Researcher: The target is the DNA starvation/stationary phase protection protein Dps from Planctomycetota, possibly only one domain of it.
Target sequence: MSWKRDILKTAARDKVVKALQPVLCDMLDLSMQLKQAHWCVKGMGFLTLHEQLDDIVATTRNASDEIAERIVVLGVAPQGHCQTVAADTRLDQYADKFVDVEKTYTLVADRLDKTITGIRSAIEVVGAPDPITEDLLIGVSADLEKHLWMVQAHEGEAR
Starting binder, a 74-residue minibinder: SDWEEEWRESQRERVERRIKIQARIIAKNAAEGGDPDDQRRMESIHRAAVAAYEADDLDRAEALFKELYRLIVS

Structure prediction before any mutation:
């Protein structure tokens, strides 16, 4: 389906949306996994990470909304159903038990890295057909990369 | 710290790339007959972002990019 007045030609729109939809699924899954980590982190120093995870959730949720809204503007209904996210996410499933601080940093860093890799791949696909989407995704990547560097800075210190 | 320096260098590269991308978007908007008031606002924000970059205030440049993106898509 497309709007009566399309922003992009159909071929360009389809290429951009095909790149964006998997990123949306990763982002929605990431926000849920970060909340799971937030609930389940335990041990010495957990409070700092507990609060940091909510900051990352906020960043991730805002970014997922921007990506979904871009898909809408391009004339396509974004697919954010939990069933679709579960089927299509590229992230590994998060731990289902309490996790100590050190391991939580590692699991979170791995998932941020996977998500960022997917975003960076999408950037290279969308740049030619849609520089506006390229600009959006670079900004999203910048925000998540900042969180990843901060998480990695603590990864070895949590022991 | 080494990780902070690596982050800042990566941030600088993203800022440089975004300056160029947003410059192209703004130029295309003018060429396609975009609203003159919106065009002036976009150009003003972009100049401020370039100035922040030249002053090595990368965090401010990124905040200005977010402001400019919102105007571009509004």
């Amino acid at each position: 389906m497309s709007w009566k007045r399309d922003i992009l030609k159909t071929a360009a729109r389809d290429k951009v949306v095909k790149a964006l939809q998997p990123v949306l699924c990763d982002m929605l899954d990431l926000s849920m996994q970060l909340k799971q980590a937030h609930w389940c982190v335990k041990g010495m120093g957990f409070l700092t990470l507990h609060e940091q995870l909510d900051d990352i959730v906020a960043t991730t949720r805002n970014a997922s909304d921007e990506i979904a809204e871009r898909i809408v503007v391009l004339g396509v209904a974004p697919q954010g159903h939990c069933q679709t996210v579960a089927a299509d996410t590229r992230l590994d499933q998060y731990a289902d038990k309490f996790v100590d601080v050190e391991k939580t940093y590692t699991l979170v860093a791995d998932r941020l890295d996977k998500t960022i890799t997917g975003i960076r791949s999408a950037i290279e696909v969308v740049g030619a057909p849609d520089p506006i989407t390229e600009d959006l995704l670079i900004g999203v990547s910048a925000d998540l990369e900042k969180h990843l560097w901060m998480v990695q800075a603590h990864e070895g210190e949590a022991r | 710290s080494d990780w902070e320096e690596e982050w800042r260098e990566s941030q600088r590269e993203r800022v440089e790339r975004r300056i160029k991308i947003q410059a192209r978007i703004i130029a295309k908007n003018a060429a396609e007959g975009g609203d003159p008031d919106d065009q002036r606002r976009m150009e003003s924000i972009h100049r401020a972002a370039v100035a922040a970059y030249e002053a090595d205030d990368l965090d401010r440049a990124e905040a200005l990019f977010k402001e400019l993106y919102r105007l571009i898509v509004s």
Every structure and every binding effect discussed here is a model's prediction, not an experimental finding. Round one is E62Q, on the binder's helix 3. It trades a negative side chain for a neutral one of nearly the same size. What does it do?

Modeller: E62Q is a poorer predicted binder, so the working design keeps Glu62. The contacts don't explain why. Glu62 only grazes the target's Ala142, and Gln62 does the same. Elsewhere the model even adds contacts, including a salt bridge from binder Asp59 to target Lys146. The loss of a negative charge is the obvious chemical difference, but how it matters here stays open.

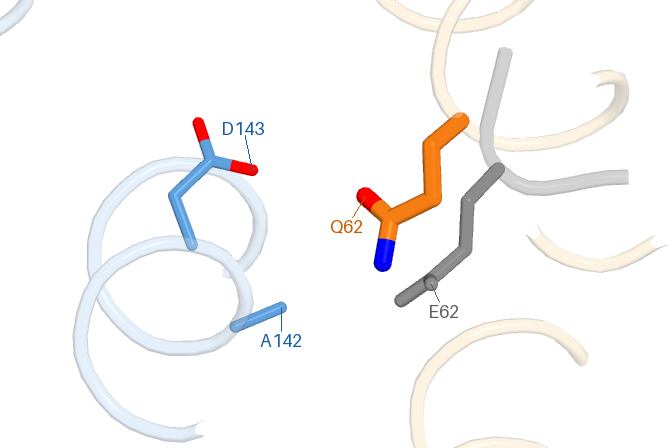
E62Q in close-up, with the old side chain in gray, the new one in orange and the target's Ala142 and Asp143 in blue. Here and below, any dashes link polar atoms that lie close in one sampled model; the text goes by what most predictions agree on, which may be fewer bonds.

Researcher: The next round has three swaps: I21E and Q22F on helix 1, and Y69F on helix 3. One adds a charge, one adds an aromatic ring, and one removes a hydroxyl. How does the set fare?

Modeller: Together they are predicted to bind far worse, and none is kept. In the working design, Ile21 lies against the target's Pro131 and Glu134, Gln22 hydrogen-bonds to Asp135, and Tyr69 rests on Leu136. With the swaps, the model finds no docked arrangement it can trust, so there are no new contacts to read. A negative Glu21 near the target's Glu134 may well contribute through repulsion, but this round can't separate the three.

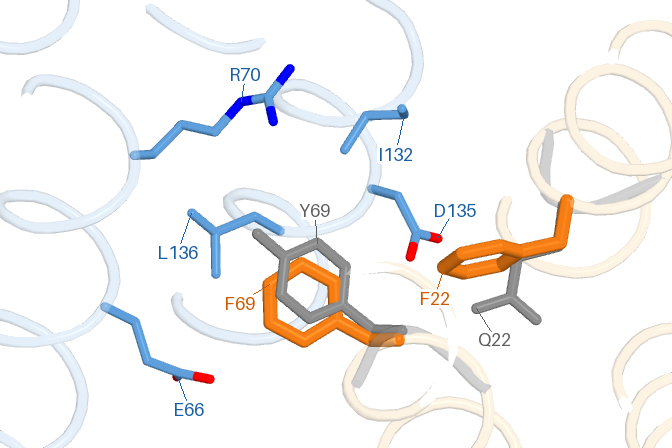
Y69F and Q22F, laid onto the earlier design's pose, near the target's Glu66, Arg70, Ile132, Asp135 and Leu136.

Researcher: Now a single swap, I25F, on helix 1. Both side chains are apolar, but Phe is bulkier and aromatic. What is the effect?

Modeller: It is predicted to be very harmful, and Ile25 stays. The contact list gives little warning: Ile25 packs against the target's Pro131 and Ile132, and so does Phe25. Binder Tyr69 even picks up a contact with Ile132. Since the partners are unchanged, the likeliest reason is size, with the larger ring fitting this spot less well than Ile. That is an inference, not something the contacts show.

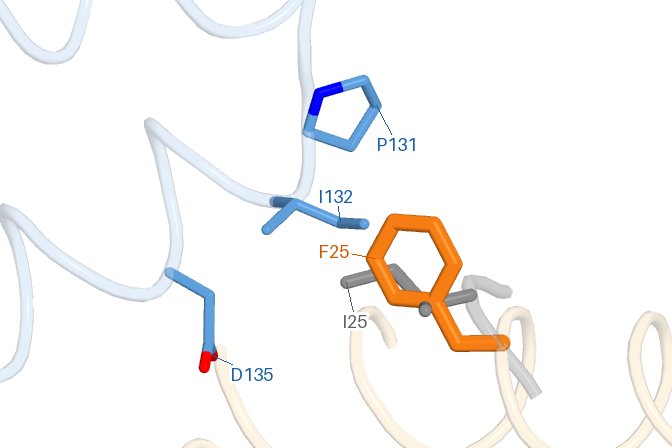
I25F beside the target's Pro131, Ile132 and Asp135.

Researcher: R40A moves to helix 2 and cuts a long, positive side chain back to a methyl group. Does the model care?

Modeller: Hardly at all. R40A is predicted to be harmless, about level with the working design, which keeps Arg40. Neither Arg40 nor Ala40 makes a steady contact with the target, which probably explains the small effect. The model does show binder Arg18 gaining a hydrogen bond to the backbone of the target's Asp135, but with no clear change in predicted binding.

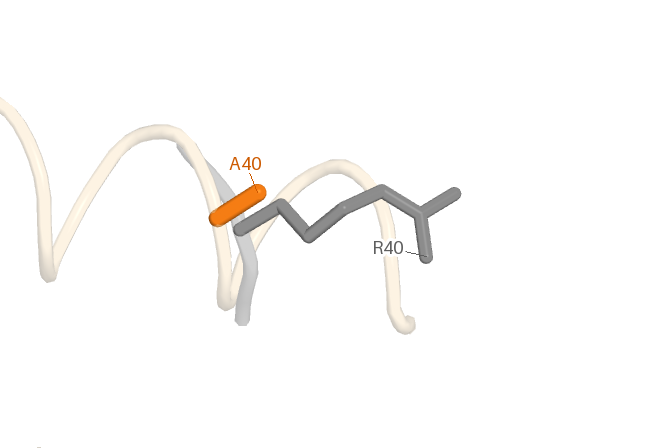
R40A on helix 2, where no target residue is close enough to be drawn.

Researcher: Arg18 itself is next, on helix 1. R18L replaces a positive side chain with an apolar one. What changes?

Modeller: Predicted binding stays about the same, and the working design keeps Arg18. That side chain forms a salt bridge with the target's Asp135 and packs on Ile138. Leu18 gives up the salt bridge but still lies against both residues. Its apolar surface probably suits Ile138 well enough to offset the lost charge pairing. Binder Ser10 also gains hydrogen bonds to target Arg120 and Glu145, which may help to balance the account.

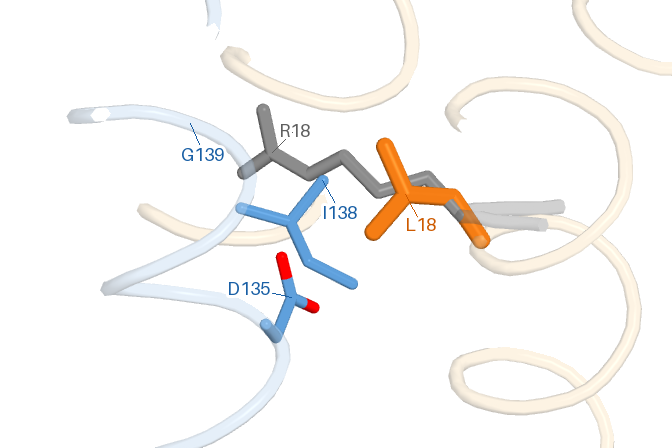
R18L near the target's Asp135, Ile138 and Gly139.

Researcher: Next come three swaps along helix 1: W3P near its start, S10I further on, and I21V, which trims one apolar side chain to a slightly smaller one. Where does that leave the design?

Modeller: The set is a better predicted binder, so Pro3, Ile10 and Val21 all enter the working design. Trp3 packs on the target's Trp149 and Ala153, whereas Pro3 only brushes Trp149. Position 10 changes little, from light touches on Arg120 and Glu145 to a light touch on Glu145. Val21 keeps the contacts with Pro131 and Glu134 and adds Asp135, which binder Ile25 now reaches too. The smaller Val may simply fit well there, but the gain belongs to the set, not to any one swap.

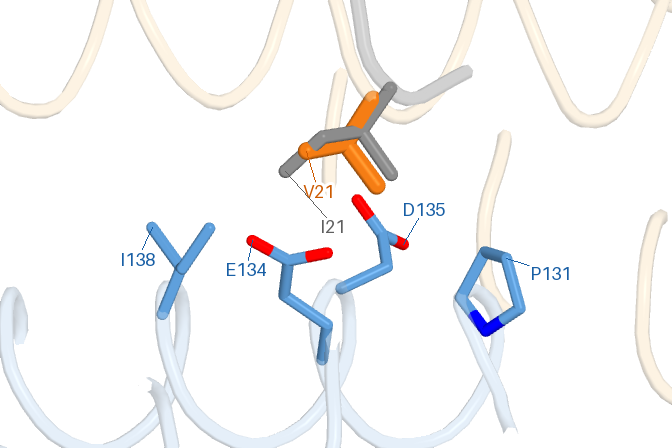
I21V with the target's Pro131, Glu134, Asp135 and Ile138.

Researcher: From that new working design, another helix 1 trio: E4T, R18E and R24Y. Two charges disappear and one is reversed. What is the prediction?

Modeller: Much worse predicted binding, and all three are dropped. Before the swaps, Glu4 packs on the target's Trp149, Arg18 pairs with Asp135 and lies on Ile138, and Arg24 just reaches Glu134. Afterwards the model has no docked pose worth reading. The charge reversal at position 18 is a plausible contributor, since it sets Glu against the target's negative Asp135. Still, the other two swaps could share the blame.

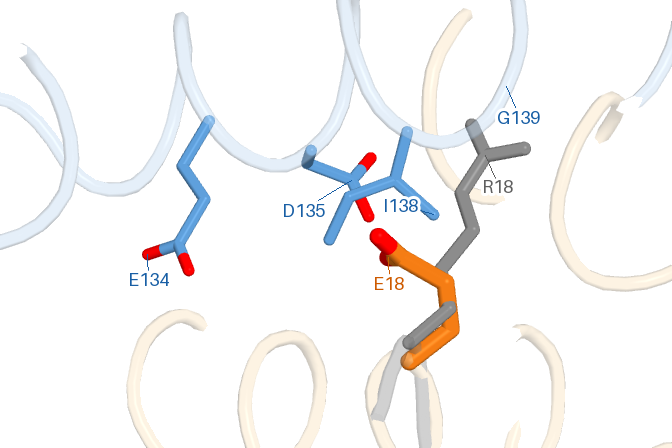
R18E, laid onto the earlier design's pose, near the target's Glu134, Asp135, Ile138 and Gly139.

Researcher: This round joins W7E on helix 1, Y69D on helix 3 and S74F at the C-terminal end. Two aromatic side chains become acids, and a small polar one becomes aromatic. How does it come out?

Modeller: As a far poorer predicted binder, leaving the working design unchanged. Trp7 covers the target's Lys146 and Trp149, Tyr69 packs on Leu136, and Ser74 scarcely meets Met1. Once again the model can't place the variant reliably. Replacing two broad aromatic surfaces with small charged groups probably costs a good deal of packing, though the round doesn't show how much each swap matters.

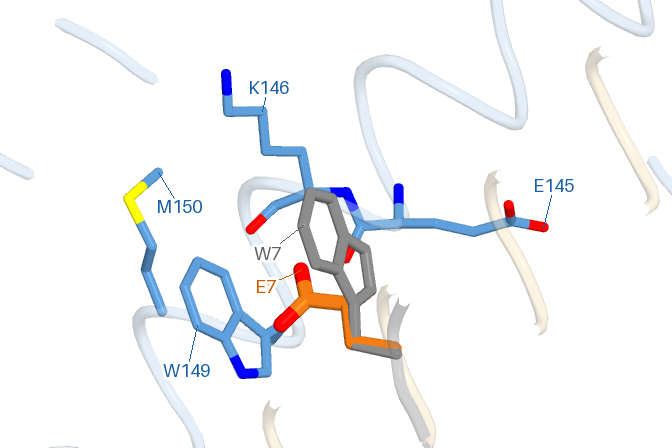
W7E, laid onto the earlier design's pose, near the target's Glu145, Lys146, Trp149 and Met150.

Researcher: Consider N29S on helix 1 with Y69W and I72A on helix 3. The middle one enlarges an aromatic side chain, while the others make side chains smaller. Does the balance work?

Modeller: No, the trio is predicted to bind far worse, and the working design stays put. Trp69 actually gains contacts: it keeps Leu136, adds Ile132 and Asp135, and hydrogen-bonds to the backbone of Ile132, all on the target. Around it, though, Asn29 loses its packing on the target's Trp3. Ile72 loses its contacts with Trp3 and Ile132, including a hydrogen bond from its own backbone to Trp3. The shrunken side chain at position 72 may leave too little apolar surface, but the swaps can't be told apart.

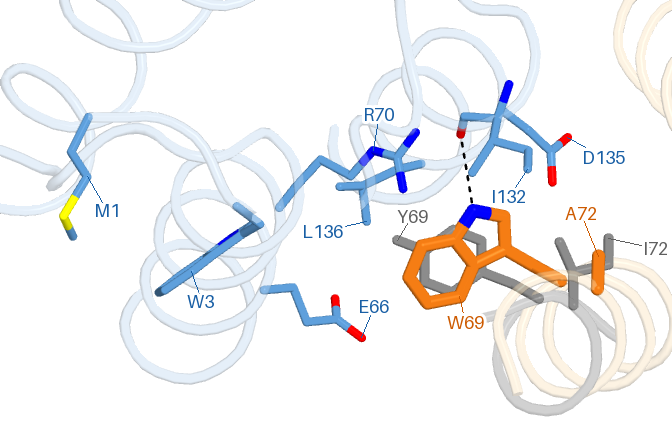
Y69W and I72A near the target's Met1, Trp3, Glu66, Arg70, Ile132, Asp135 and Leu136.

Researcher: E32Q sits near the end of helix 1 and, like the first swap, neutralizes an acid. Is the response similar?

Modeller: It isn't. E32Q is predicted to be harmless, with binding about equal to that of the working design, which retains Glu32. Neither version has a lasting contact with the target, so the lost charge probably has no close partner to miss. Removing a negative charge from this binder is therefore not always costly in the predictions.

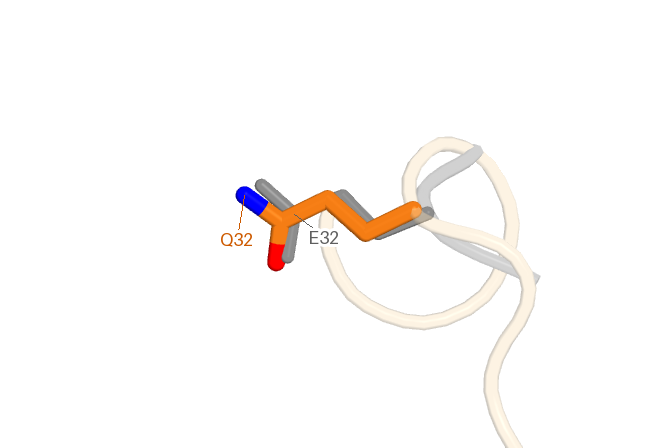
E32Q on helix 1, with no target residue near enough to be drawn.

Researcher: V21S returns to one of the positions changed earlier. The side chains are close in size, but Ser is polar. What does the model make of it?

Modeller: It is predicted to be very harmful, and Val21 remains. Val21 packs on the target's Pro131, Glu134 and Asp135. Ser21 exchanges that packing for a hydrogen bond to Asp135. The likely reason is lost apolar contact, especially with Pro131, which one hydrogen bond doesn't repay. Because this swap stands alone, the effect can be assigned to position 21.

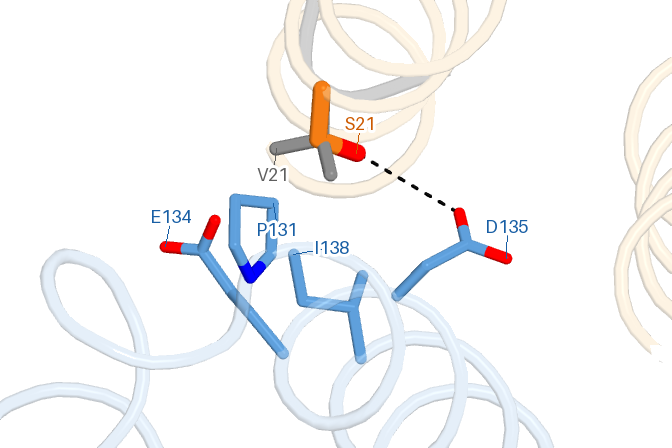
V21S beside the target's Pro131, Glu134, Asp135 and Ile138.

Researcher: R14L, in the middle of helix 1, removes a positive charge and leaves an apolar side chain. Is the charge worth more than the grease?

Modeller: Not in the model: R14L is a better predicted binder, and Leu14 joins the working design. Arg14 has a salt bridge with the target's Glu145 but also sits near Arg120, which carries the same charge. Leu14 gives up both and packs on Ile138 and Ala142. An apolar side chain beside apolar neighbors, without the like charge, is the probable reason. The surroundings shift as well: binder Glu13 now pairs with Arg120, while binder Arg17 loses its salt bridge with Glu134.

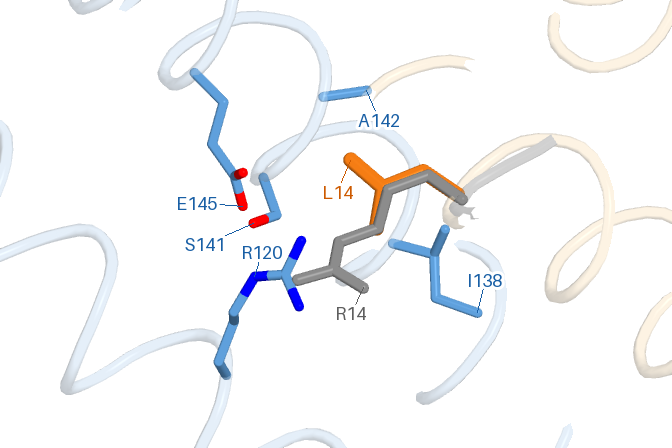
R14L near the target's Arg120, Ile138, Ser141, Ala142 and Glu145.

Researcher: Staying at that position, L14W offers a much larger aromatic side chain. Does more surface change the picture?

Modeller: Not noticeably. Predicted binding is about the same, so Leu14 stays. Trp14 keeps the contacts with Ile138 and Ala142, spreads to Arg120, Ile123, Ser141 and Glu145, and hydrogen-bonds to Glu145, all on the target. Meanwhile, binder Glu13 loses its salt bridge with Arg120. The new contacts and the lost ones may roughly cancel, and a longer contact list doesn't bring stronger predicted binding.

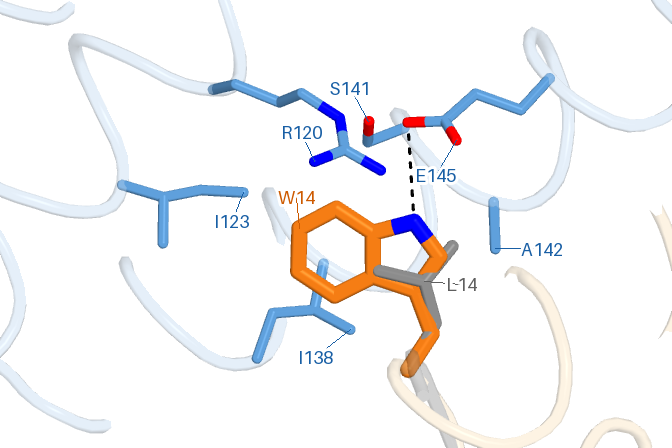
L14W among the target's Arg120, Ile123, Ile138, Ser141, Ala142 and Glu145.

Researcher: Another trio: I10T on helix 1, with Y69T and V73A on helix 3. Each cuts back an apolar or aromatic side chain. What follows?

Modeller: A poorer predicted binder, so none of them is adopted. Thr10 still packs on the target's Glu145, as Ile10 does. Tyr69 gives up its packing on Leu136, and Thr69 hydrogen-bonds to Asp135 instead. Val73 has only a faint contact with Ile132, and Ala73 has none that lasts. Less aromatic and apolar surface on helix 3 is a reasonable explanation, but the combined round can't confirm which position matters.

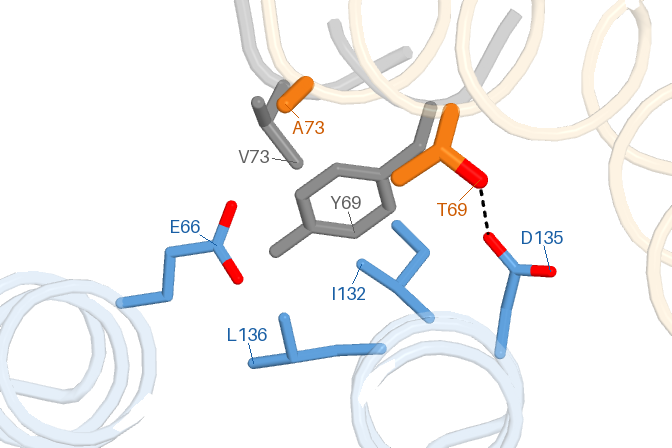
Y69T and V73A near the target's Glu66, Ile132, Asp135 and Leu136.

Researcher: L14E, R18E and D59E put three Glu residues into the binder, two on helix 1 and one on helix 3. D59E only lengthens an acid that is already there. What is the result?

Modeller: The set is predicted to bind far worse, and the working design is untouched. Leu14 packs on the target's Ile138 and Ala142, Arg18 pairs with Asp135, and Asp59 lightly touches Lys146. The variant has no dependable pose. Extra negative charge close to the target's Glu145 and Asp135 probably repels, though the share of each swap is unknown.

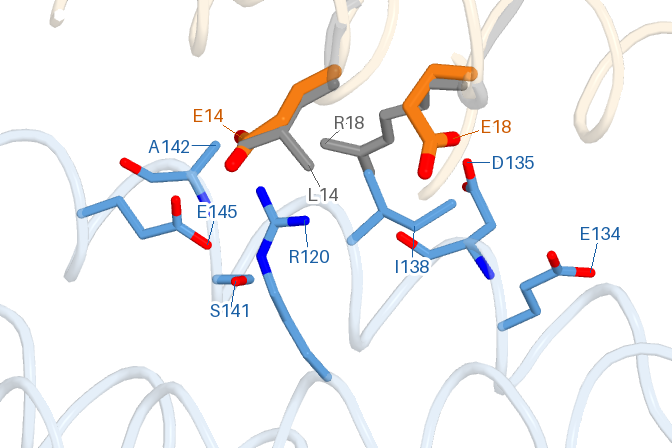
L14E and R18E, laid onto the earlier design's pose, near the target's Arg120, Glu134, Asp135, Ile138, Ser141, Ala142 and Glu145.

Researcher: Three more on helix 1: E13I, R17E and I25L. The first removes a negative charge, the second reverses a positive one, and the third changes only the shape of an apolar side chain. How do they do together?

Modeller: They make a poorer predicted binder and are not carried forward. Glu13 loses its salt bridge with the target's Arg120, and Arg17 loses the one with Glu124. Leu25 still packs on Pro131 and Ile132 but no longer on Asp135. Two lost charge pairings offer a likely reason, yet the change at position 25 could also contribute.

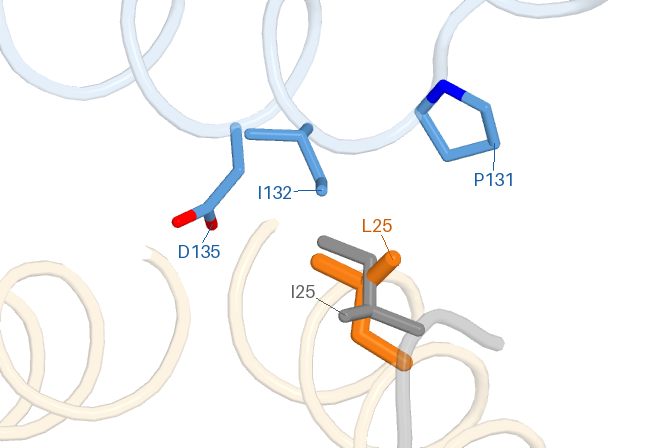
I25L beside the target's Pro131, Ile132 and Asp135.

Researcher: E4S, near the start of helix 1, swaps an acid for a small polar side chain. Is Glu4 needed?

Modeller: Apparently not: the swap is predicted to be harmless, roughly matching the working design, which still carries Glu4. Glu4 packs on the target's Trp149, and Ser4 merely skims it. That packing seems to add little to predicted binding, perhaps because an acid gains little from lying against an aromatic ring.

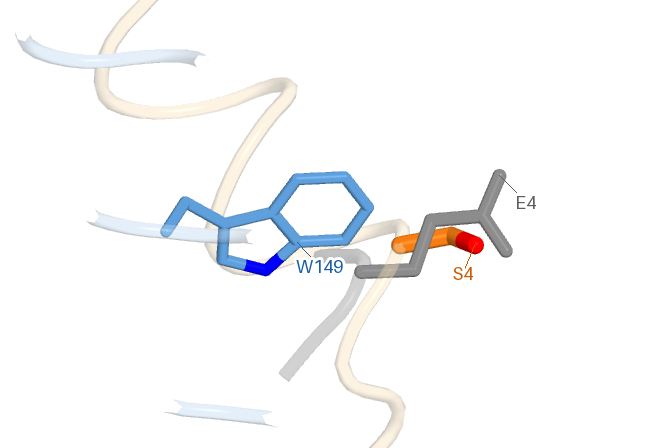
E4S beside the target's Trp149.

Researcher: I72M, on helix 3, keeps the side chain apolar but makes it longer and more flexible. What does that do?

Modeller: Very little. Predicted binding is about the same, and Ile72 is kept. Ile72 packs on the target's Ile132, while Met72 shifts to a light touch on Asp135. Binder Arg24 also loses a hydrogen bond to the backbone of Gly127. Met's similar apolar character may be enough to make up for the difference.

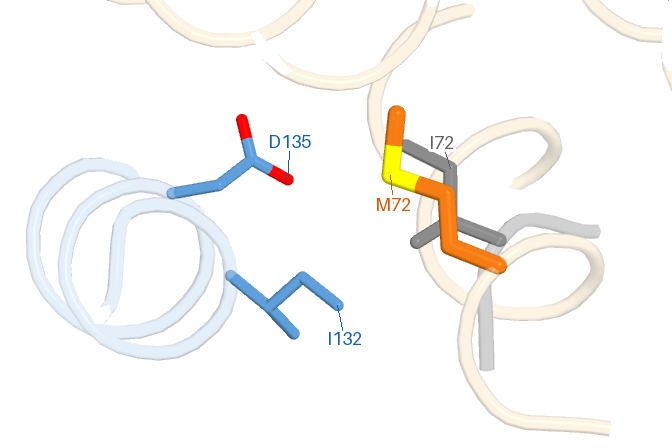
I72M near the target's Ile132 and Asp135.

Researcher: Now I72M again, joined by E4D and E13N on helix 1. One acid gets shorter and the other becomes neutral. Does the combination behave differently?

Modeller: No, it holds predicted binding at about the same level, and the working design doesn't change. Asp4 only grazes the target's Trp149, Asn13 loses the salt bridge with Arg120, and Met72 again just meets Asp135. Binder Arg17 regains a salt bridge with Glu134, and Asp59 forms one with Lys146. These new charge pairings may offset the lost one.

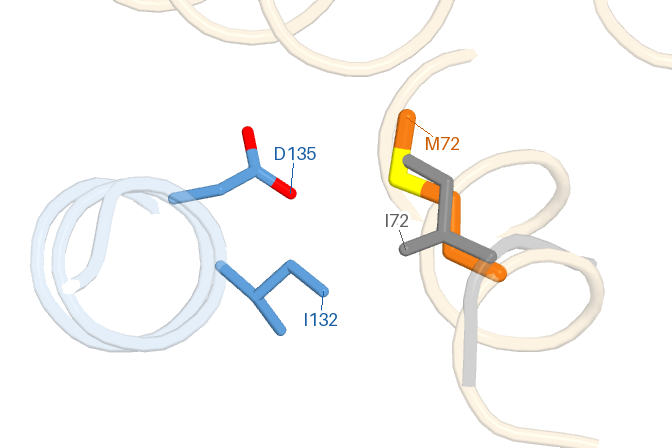
I72M, from the round with E4D and E13N, near the target's Ile132 and Asp135.

Researcher: Which design stands as the overall best, and how does it compare with the start?

Modeller: The best is the working design set by R14L. It carries W3P, S10I, R14L and I21V, and it is a far better predicted binder than the starting design.
Final sequence: SDPEEEWREIQRELVERRIKVQARIIAKNAAEGGDPDDQRRMESIHRAAVAAYEADDLDRAEALFKELYRLIVS

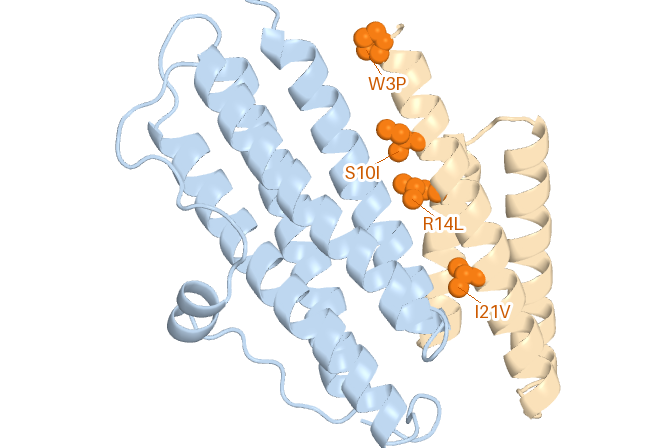
The whole final complex, with the target in pale blue, the binder in pale orange and the side chains that differ from the start as orange spheres.

Researcher: So what does this target want from a binder?

Modeller: The predictions favor a helix 1 that sets apolar side chains against the target's apolar patches. Position 21 wants a small, branched apolar side chain such as Val against Pro131; Ser alone is very harmful there. Position 25 favors Ile. Phe alone is predicted to be far worse, and Leu appears only in a losing set. Position 14 suits Leu or Trp better than Arg, near Ile138 and Ala142.

Aromatic side chains look worth keeping at position 7, against Trp149, and at position 69, against Leu136. The evidence is softer here, because every swap at either position came with others. Tyr69 was replaced by Phe, Asp, Trp and Thr, always in sets that lost.

Charge needs matching to the neighborhood. The target offers Glu124, Glu134, Asp135 and Asp143, which the final binder meets with Arg17, Arg24, Arg18 and Lys66. Position 18 also accepted Leu in the starting design, but both sets with Glu there fared far worse. New acids facing this surface are best avoided.

Other positions are more forgiving. Ser at position 4 and Met at position 72 are predicted to be harmless, as are swaps at positions 32 and 40, away from the target. Glu62 is the caution: it barely meets the target, yet E62Q is predicted to be harmful, so a sparse contact list doesn't prove that a residue is free to change.